The target is an ArsR family DNA-binding transcriptional regulator from Bacillota.

Target sequence: MSGINENRFDIEVIKALSDETRLEILFLIGKNEMNVNEIANNCRVSRPTISHHLQIMKRSGILTSRKEGKEIYYSTNMYKLTSLAESILYFVGW

Starting binder sequence: EEEEEEEEEELEELMEYMKDVIEAMKERMEEGEFELSEEAIELFAEVLGNILILRAIYEGVPVDVILRIAREHGFERDYELYKRVIRRLKERQ

Computed backbone of the complex, before any changes:
């Protein structure tokens, strides 16, 4: 372990932000909402792989979802991301 | 247009702020105040930079402005990822 204290930081969010595919998903969604097909059509990995990443990101709280008819739409929980940044800044004394 | 210039200025200030934070972490590590490895500091720097970029995208900062500023402030490792995402965002129209 790189010396990061898991009790002090949300390790699941850190792990999510260190994965190239998950970062790509976050950049694609931006301030919008996207379903699995929309996300998968813009990524080079398979739809099952995208679904796997989305499940991980939803579990960590980075993404939220809602149903609209038959579709599930994902959006970014920016509060979760800024909370992690604040934790890091507090740790270093800023 | 004035709003975009203000958002660009804010992103530049935040990028400079992040560089100061990273430098402070390295100084404290050298002074023995932190028990963080250099790899952990680099991870924090990467995570902070990614969060800043994601926030800028979320707030609607133009993506070519984000790319220019990120490159100017030394986030070159992630630059290829940002270019790839921008290409896809432009195709979505």
């Amino acid at each position: 372990m790189s010396g990061i204290n898991e009790n002090r930081f949300d390790i699941e969010v850190i792990k999510a932000l260190s994965d190239e595919t998950r970062l790509e998903i976050l950049f694609l969604i931006g301030k919008n909402e996207m379903n699995v097909n929309e996300i998968a059509n813009n990524c080079r990995v398979s739809r099952p792989t995208i679904s796997h990443h989305l499940q991980i990101m939803k579990r960590s709280g980075i993404l939220t979802s809602r149903k609209e008819g038959k579709e599930i739409y994902y959006s970014t929980n920016m509060y979760k991301l800024t909370s992690l940044a604040e934790s890091i800044l507090y740790f270093v004394g800023w | 247009e004035e709003e975009e210039e203000e958002e660009e200025e804010e992103l530049e200030e935040l990028m400079e702020y992040m560089k100061d934070v990273i430098e402070a972490m390295k100084e404290r590590m050298e002074e023995g105040e932190f028990e963080l490895s250099e790899e952990a500091i680099e991870l924090f720097a990467e995570v902070l930079g990614n969060i800043l970029i994601l926030r800028a995208i979320y707030e609607g900062v133009p993506v070519d402005v984000i790319l220019r500023i990120a490159r100017e402030h030394g986030f070159e490792r992630d630059y290829e990822l940002y270019k790839r995402v921008i290409r896809r965002l432009k195709e979505r129209q």

Every structure and binding outcome here is a computed prediction, and none has been measured in an experiment.

## Round 1: L48M and L54F

The L48M/L54F variant's affinity is estimated to be far below that of the starting design, our incumbent. In the binder's second helix, Leu48 rests against target Ala85 and Ile88, and Leu54 against target Leu26 and Phe27. Both replacements are hydrophobic, but their shapes may fit poorly. The variant cannot be placed reliably on the target, so its contacts are unknown.

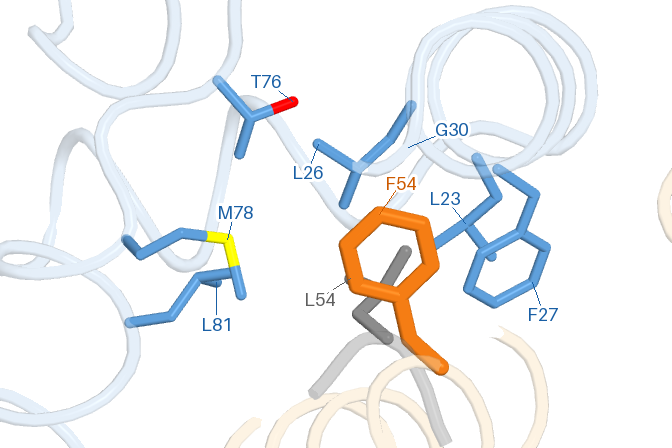
L54F near target Leu26 and Phe27, with the old side chain in gray, the new one in orange and target residues in blue. Dashes in these pictures mark polar contacts in a single prediction; the text follows the consensus of the predictions, so the two can differ.

## Round 2: R28S and L54M

If we introduce R28S and L54M, we see much looser predicted binding. Arg28, in the binder's first helix, hydrogen-bonds to the backbone of target Val92, which serine is probably too short to reach. Methionine trades Leu54's branched shape for a flexible chain. With no dependable model of the complex, either could be responsible.

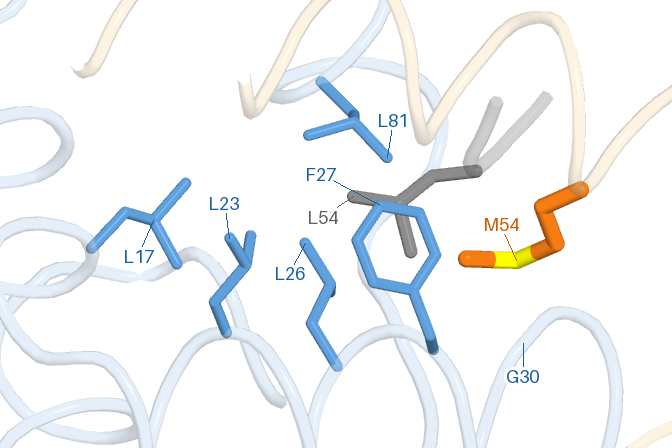
L54M beside target Leu23, Leu26 and Phe27.

## Round 3: M18W and V47E

The M18W/V47E variant is predicted to bind much worse. Binder Met18 only grazes target Leu89, while Val47 sits against target Leu17 and Leu84. The new binding geometry is uncertain, but burying a charge between leucines is likely costly, and tryptophan's bulk may add to the cost.

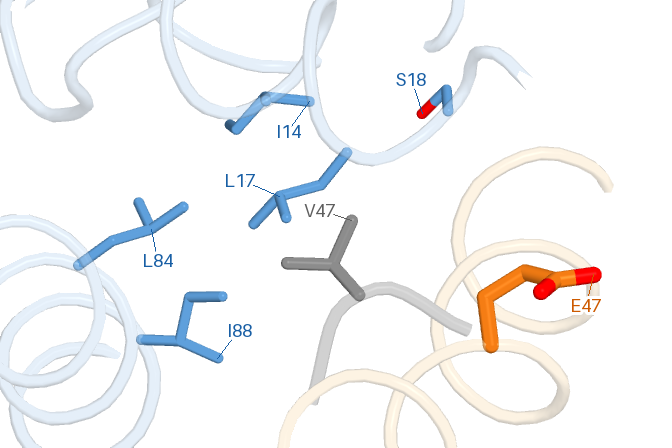
V47E, laid onto the earlier design's pose, near target Leu17 and Leu84.

## Round 4: V21E and R28I

Affinity with V21E and R28I is estimated to be far below the incumbent's. Binder Val21 meets target Leu89 and Trp94, a nonpolar surface ill suited to glutamate, and isoleucine cannot make Arg28's side-chain hydrogen bond. Both explanations are inferences, since no trustworthy complex emerges.

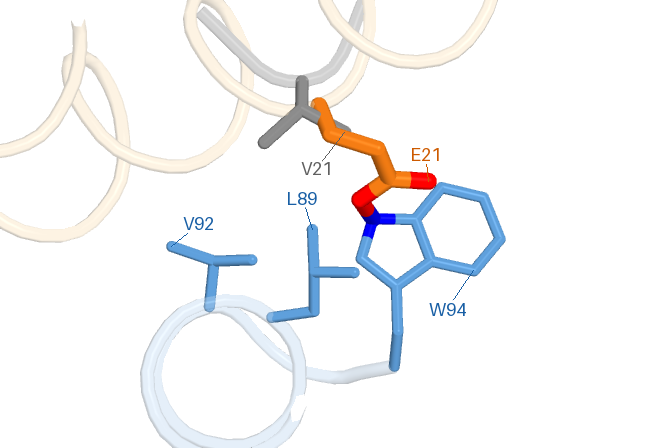
V21E beside target Leu89, Val92 and Trp94.

## Round 5: F44M and L48Q

With F44M and L48Q, we see much looser predicted binding. Binder Phe44 nestles among target Ile4, Phe9, Ile88 and Phe91. Methionine gives up the ring that probably fills this space, while glutamine brings a polar amide to Leu48's hydrophobic site. How the variant would dock is unresolved.

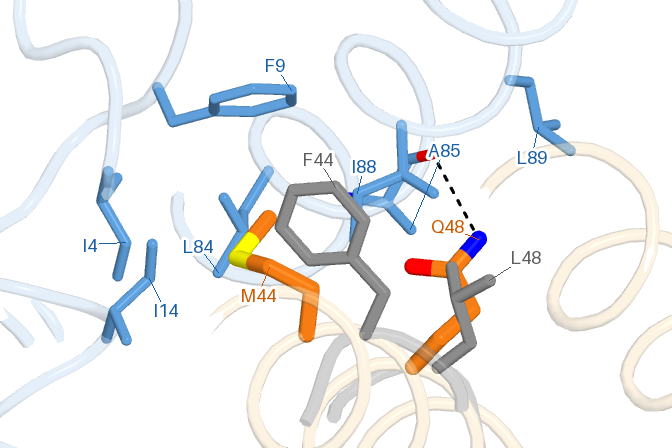
F44M and L48Q near target Phe9, Ala85 and Ile88.

## Round 6: F44M and R55E

The F44M/R55E variant is expected to bind much worse, again without a reliable placement. Besides removing the Phe44 ring, it reverses the charge of binder Arg55, whose long side chain lies against target Met78. Two losses with F44M cast suspicion on it, though neither isolates it.

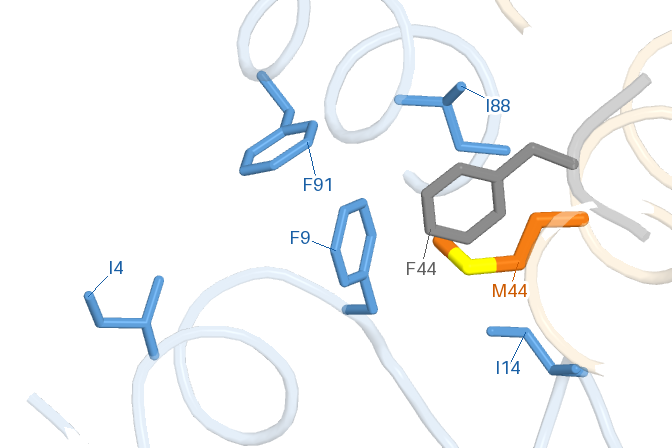
F44M among target Ile4, Phe9, Ile88 and Phe91.

## Round 7: R28Y and S37D

The R28Y/S37D variant's estimated affinity is far lower than the incumbent's, and its position on the target is uncertain. Ser37, in a binder loop, only brushes target Ser2. Replacing Arg28 may matter more, as tyrosine is unlikely to reproduce its hydrogen bond to the target backbone. The starting design remains the incumbent.

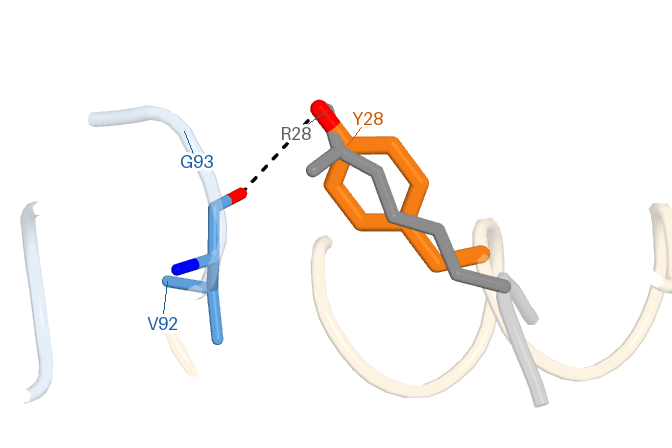
R28Y beside target Val92 and Gly93.

## Round 8: I57H and Y58M

If we introduce I57H and Y58M, we see much tighter predicted binding. Near the end of the binder's second helix, His57 keeps isoleucine's contact with target Phe27 and adds a hydrogen bond to its backbone. Met58 retains tyrosine's contacts with target Lys31 and Met78 and also reaches Gly30 and Thr76.

Elsewhere, binder Val63 and Ile86 gain contact with target Phe27, while binder Asn50 loses its hydrogen bond to target Leu17. A polar ring paired with an adaptable chain seems to suit this edge of the site, though their shares cannot be separated. Both substitutions enter the new incumbent.

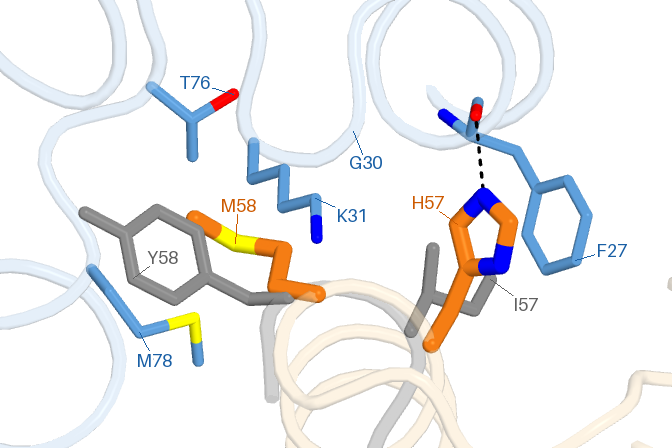
I57H and Y58M near target Phe27, Gly30, Lys31, Thr76 and Met78.

## Round 9: Y17W and I51E

The Y17W/I51E variant is predicted to bind much worse. Binder Tyr17 touches target Leu89 and hydrogen-bonds to Trp94, while binder Ile51 is surrounded by target Leu17, Leu81, Leu84 and Ala85. No credible complex is obtained. A charge in that hydrophobic cluster is the likelier problem, although tryptophan may also fit badly.

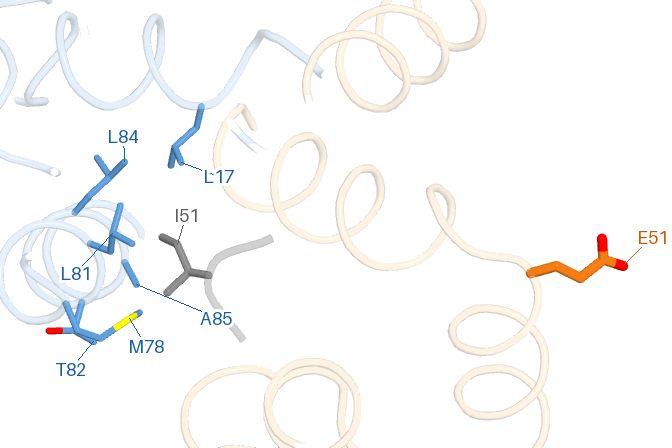
I51E, laid onto the earlier design's pose, among target Leu17, Leu81, Leu84 and Ala85.

## Round 10: L48Q and I51L

Affinity with L48Q and I51L is estimated to be far below the incumbent's. These binder positions lie a helical turn apart, and both touch target Ala85. Glutamine's polarity or leucine's different branching could disturb the fit, but the modelled arrangement is too uncertain to tell.

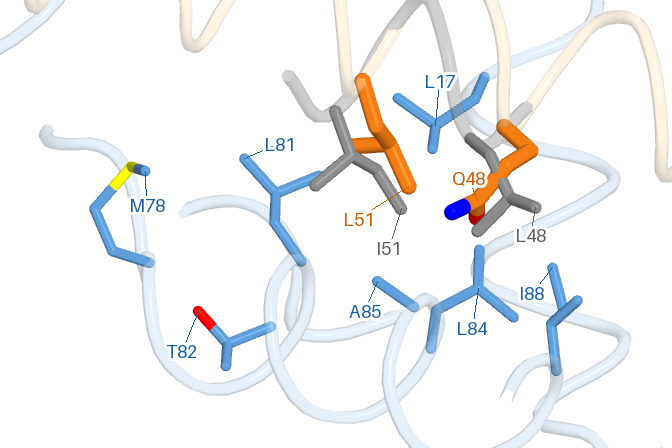
L48Q and I51L near target Leu81, Ala85 and Ile88.

## Round 11: R55M and R88Y

With R55M and R88Y, we see much looser predicted binding. Binder position 55 shifts from target Met78 to Thr82. In the binder's fourth helix, Arg88 forms salt bridges with target Glu20 and Glu24, whereas Tyr88 instead touches target Leu28 and Asn42. Losing those charge pairs may contribute, but Met55 could matter as well.

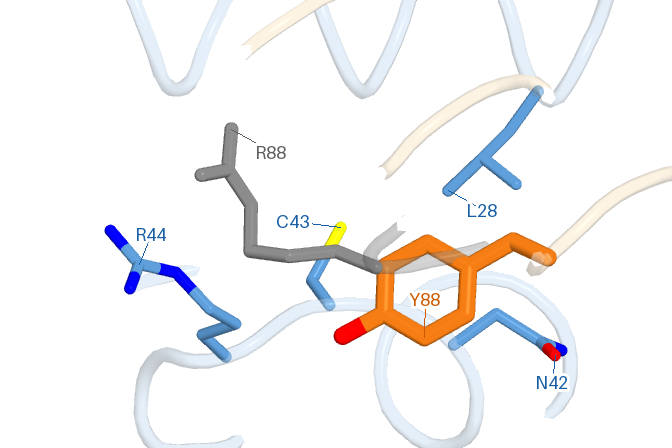
R88Y near target Leu28, Asn42 and Arg44, with the old binder laid onto the new pose.

## Round 12: Y17L and R88K

The Y17L/R88K variant is predicted to bind about as well as the incumbent, which stays. Binder Leu17 still touches target Trp94 but loses the hydrogen bond and the contact with Leu89. Binder Lys88 meets target Asn42 and forms neither salt bridge, so those bridges appear dispensable here. New contacts from binder Val47 to target Ile14 and Leu17 may compensate.

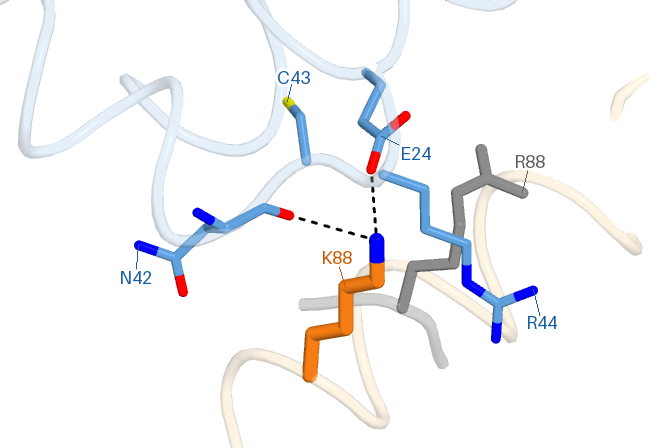
R88K near target Glu24, Asn42 and Arg44, with the old binder laid onto the new pose.

## Round 13: M18I and Y82M

The M18I/Y82M variant's affinity is estimated to be lower than the incumbent's. Binder Met18 reaches target Leu89, but the shorter isoleucine makes no lasting contact. Binder Met82 still touches target Phe27, though without tyrosine's aromatic ring. Either change could thin the hydrophobic packing.

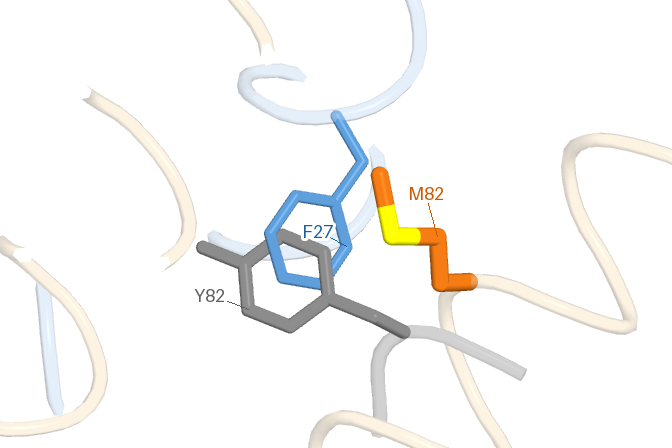
Y82M beside target Phe27, with the old binder laid onto the new pose.

## Round 14: L43F and L81M

If we introduce L43F and L81M, we see much looser predicted binding. Binder position 43 moves from target Ile4 to Ile14, and neighboring Phe44 also loses Ile4, suggesting that the added ring disturbs this corner. Binder Met81 keeps leucine's contacts with target Glu20 and Leu23 and adds Glu24.

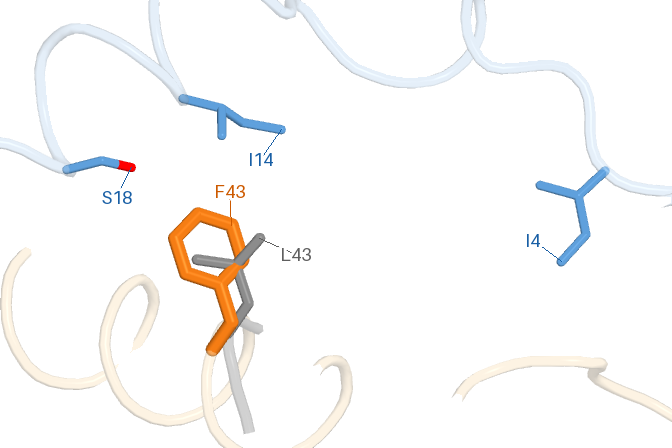
L43F near target Ile4, Ile14 and Ser18.

## Round 15: Y17K and H57L

The Y17K/H57L variant is expected to bind much worse. Binder Lys17 makes no stable contact with the target, whereas leucine there still reached Trp94. Binder Leu57 touches target Phe27 but cannot make histidine's hydrogen bond to its backbone. Both losses plausibly contribute.

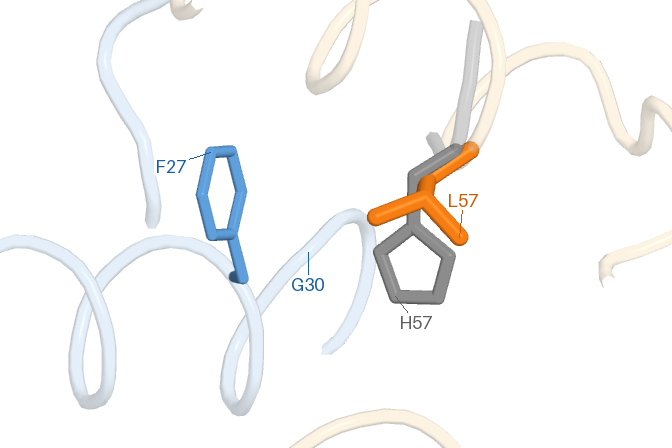
H57L beside target Phe27 and Gly30.

## Round 16: A40E and L81M

Affinity with A40E and L81M is estimated to be higher than the incumbent's. Early in the binder's second helix, Ala40 only skims target Ser2 and Ile4, while the longer glutamate settles against Ile4. Binder Met81 again adds target Glu24. Binder Glu35 gains a salt bridge with target Arg8, while binder Arg88 loses its bridge to target Glu20.

Both substitutions enter the new incumbent. Because L81M also appears in round 14, that loss more likely reflects L43F, although L81M's own benefit remains untested.

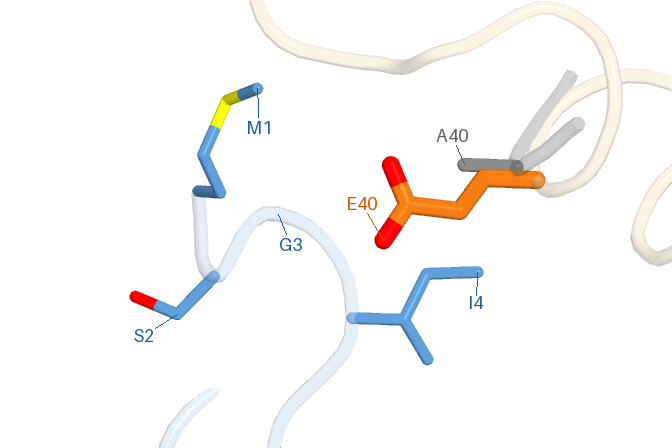
A40E near target Ser2, Gly3 and Ile4.

## Round 17: A24L and D78F

With A24L and D78F, we see much looser predicted binding. Binder Leu24 touches target Trp94 as alanine did, but binder Tyr17 and Met18 lose target Leu89. In a binder loop, position 78 switches from target Leu23 to Phe27, and binder Val63 loses Phe27. The larger side chains may displace useful neighbors.

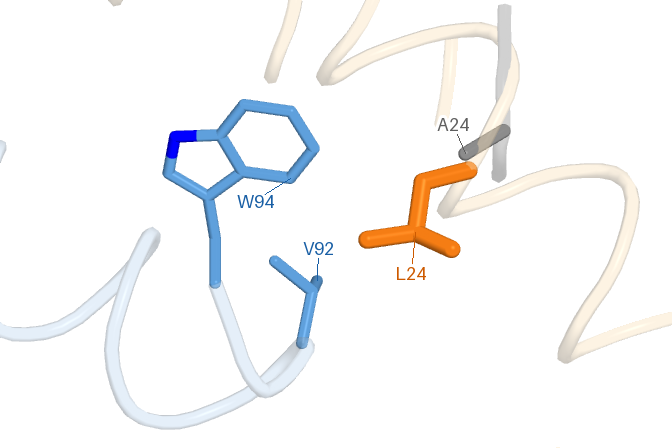
A24L beside target Val92 and Trp94.

## Round 18: F44L and R77K

The F44L/R77K variant is predicted to bind much worse. Binder Leu44 still touches target Ile4, Phe9 and Ile88, and neither side chain at binder position 77 steadily contacts the target. These contacts do not explain the drop. Leucine may fill the space less fully, and the salt bridge to target Arg8 also disappears.

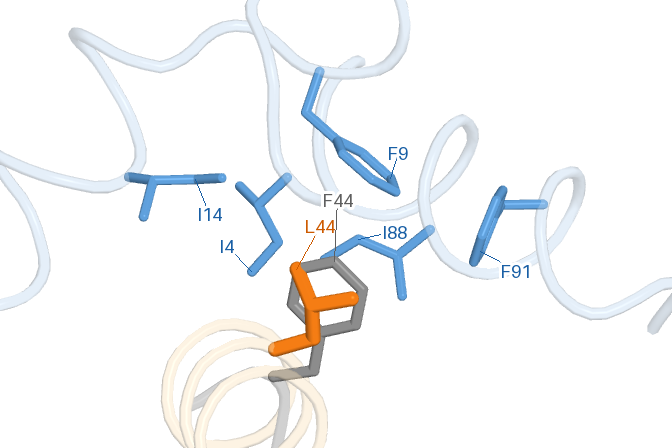
F44L among target Ile4, Phe9 and Ile88.

## Round 19: F44L and V47I

The F44L/V47I variant's estimated affinity is far below the incumbent's. Binder Leu44 again keeps phenylalanine's partners, while Ile47 retains target Ile14 and Leu17 but loses Leu84. Every variant replacing Phe44 fares poorly, which suggests its ring matters, though each also carries another substitution.

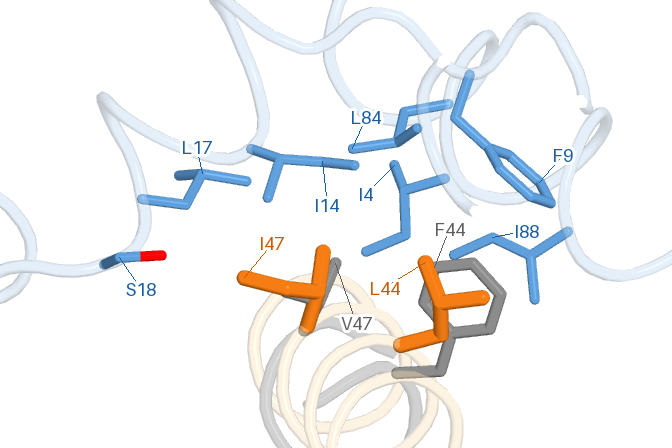
F44L and V47I near target Phe9, Ile14, Leu17, Leu84 and Ile88.

## What this target wants from a binder

The best design is the round 16 incumbent, which carries A40E, I57H, Y58M and L81M and is predicted to bind much better than the starting design.

Final binder sequence: EEEEEEEEEELEELMEYMKDVIEAMKERMEEGEFELSEEEIELFAEVLGNILILRAHMEGVPVDVILRIAREHGFERDYEMYKRVIRRLKERQ

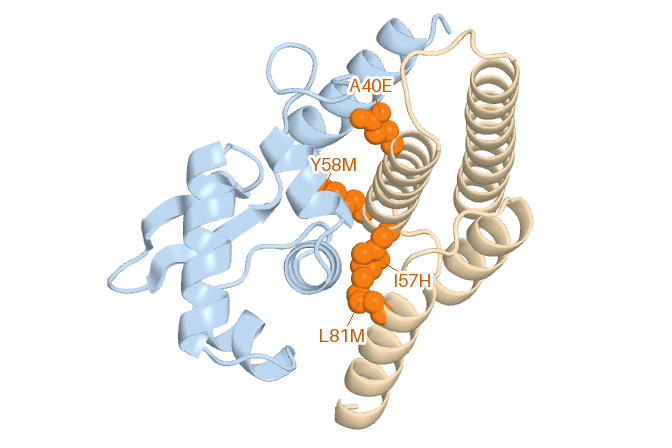
The final complex, with the target in pale blue, the binder in pale orange and side chains that differ from the start as orange spheres.

The predictions favor a closely fitted hydrophobic face on the binder's second helix: an aromatic ring at 44, with aliphatic side chains at Leu43, Val47, Leu48, Ile51 and Leu54. At that helix's ends, they favor glutamate at 40 against target Ile4, a histidine at 57 that hydrogen-bonds to the backbone of target Phe27, and a flexible methionine at 58.

On the binder's first helix, they favor nonpolar contact from positions 17, 18 and 21 to target Leu89 and Trp94, a small residue at 24, and Arg28 reaching the target backbone. On the fourth, the preferred design has Met81 against target Leu23, Tyr82 against target Phe27 and a positive charge at 88, where lysine seems tolerated.

The predictions disfavor charged or polar groups at binder positions 21, 47, 48 and 51, extra bulk at 24 or 43, and loss of the Phe44 ring. Since every substitution is tested with a partner, these single-position preferences remain inferences.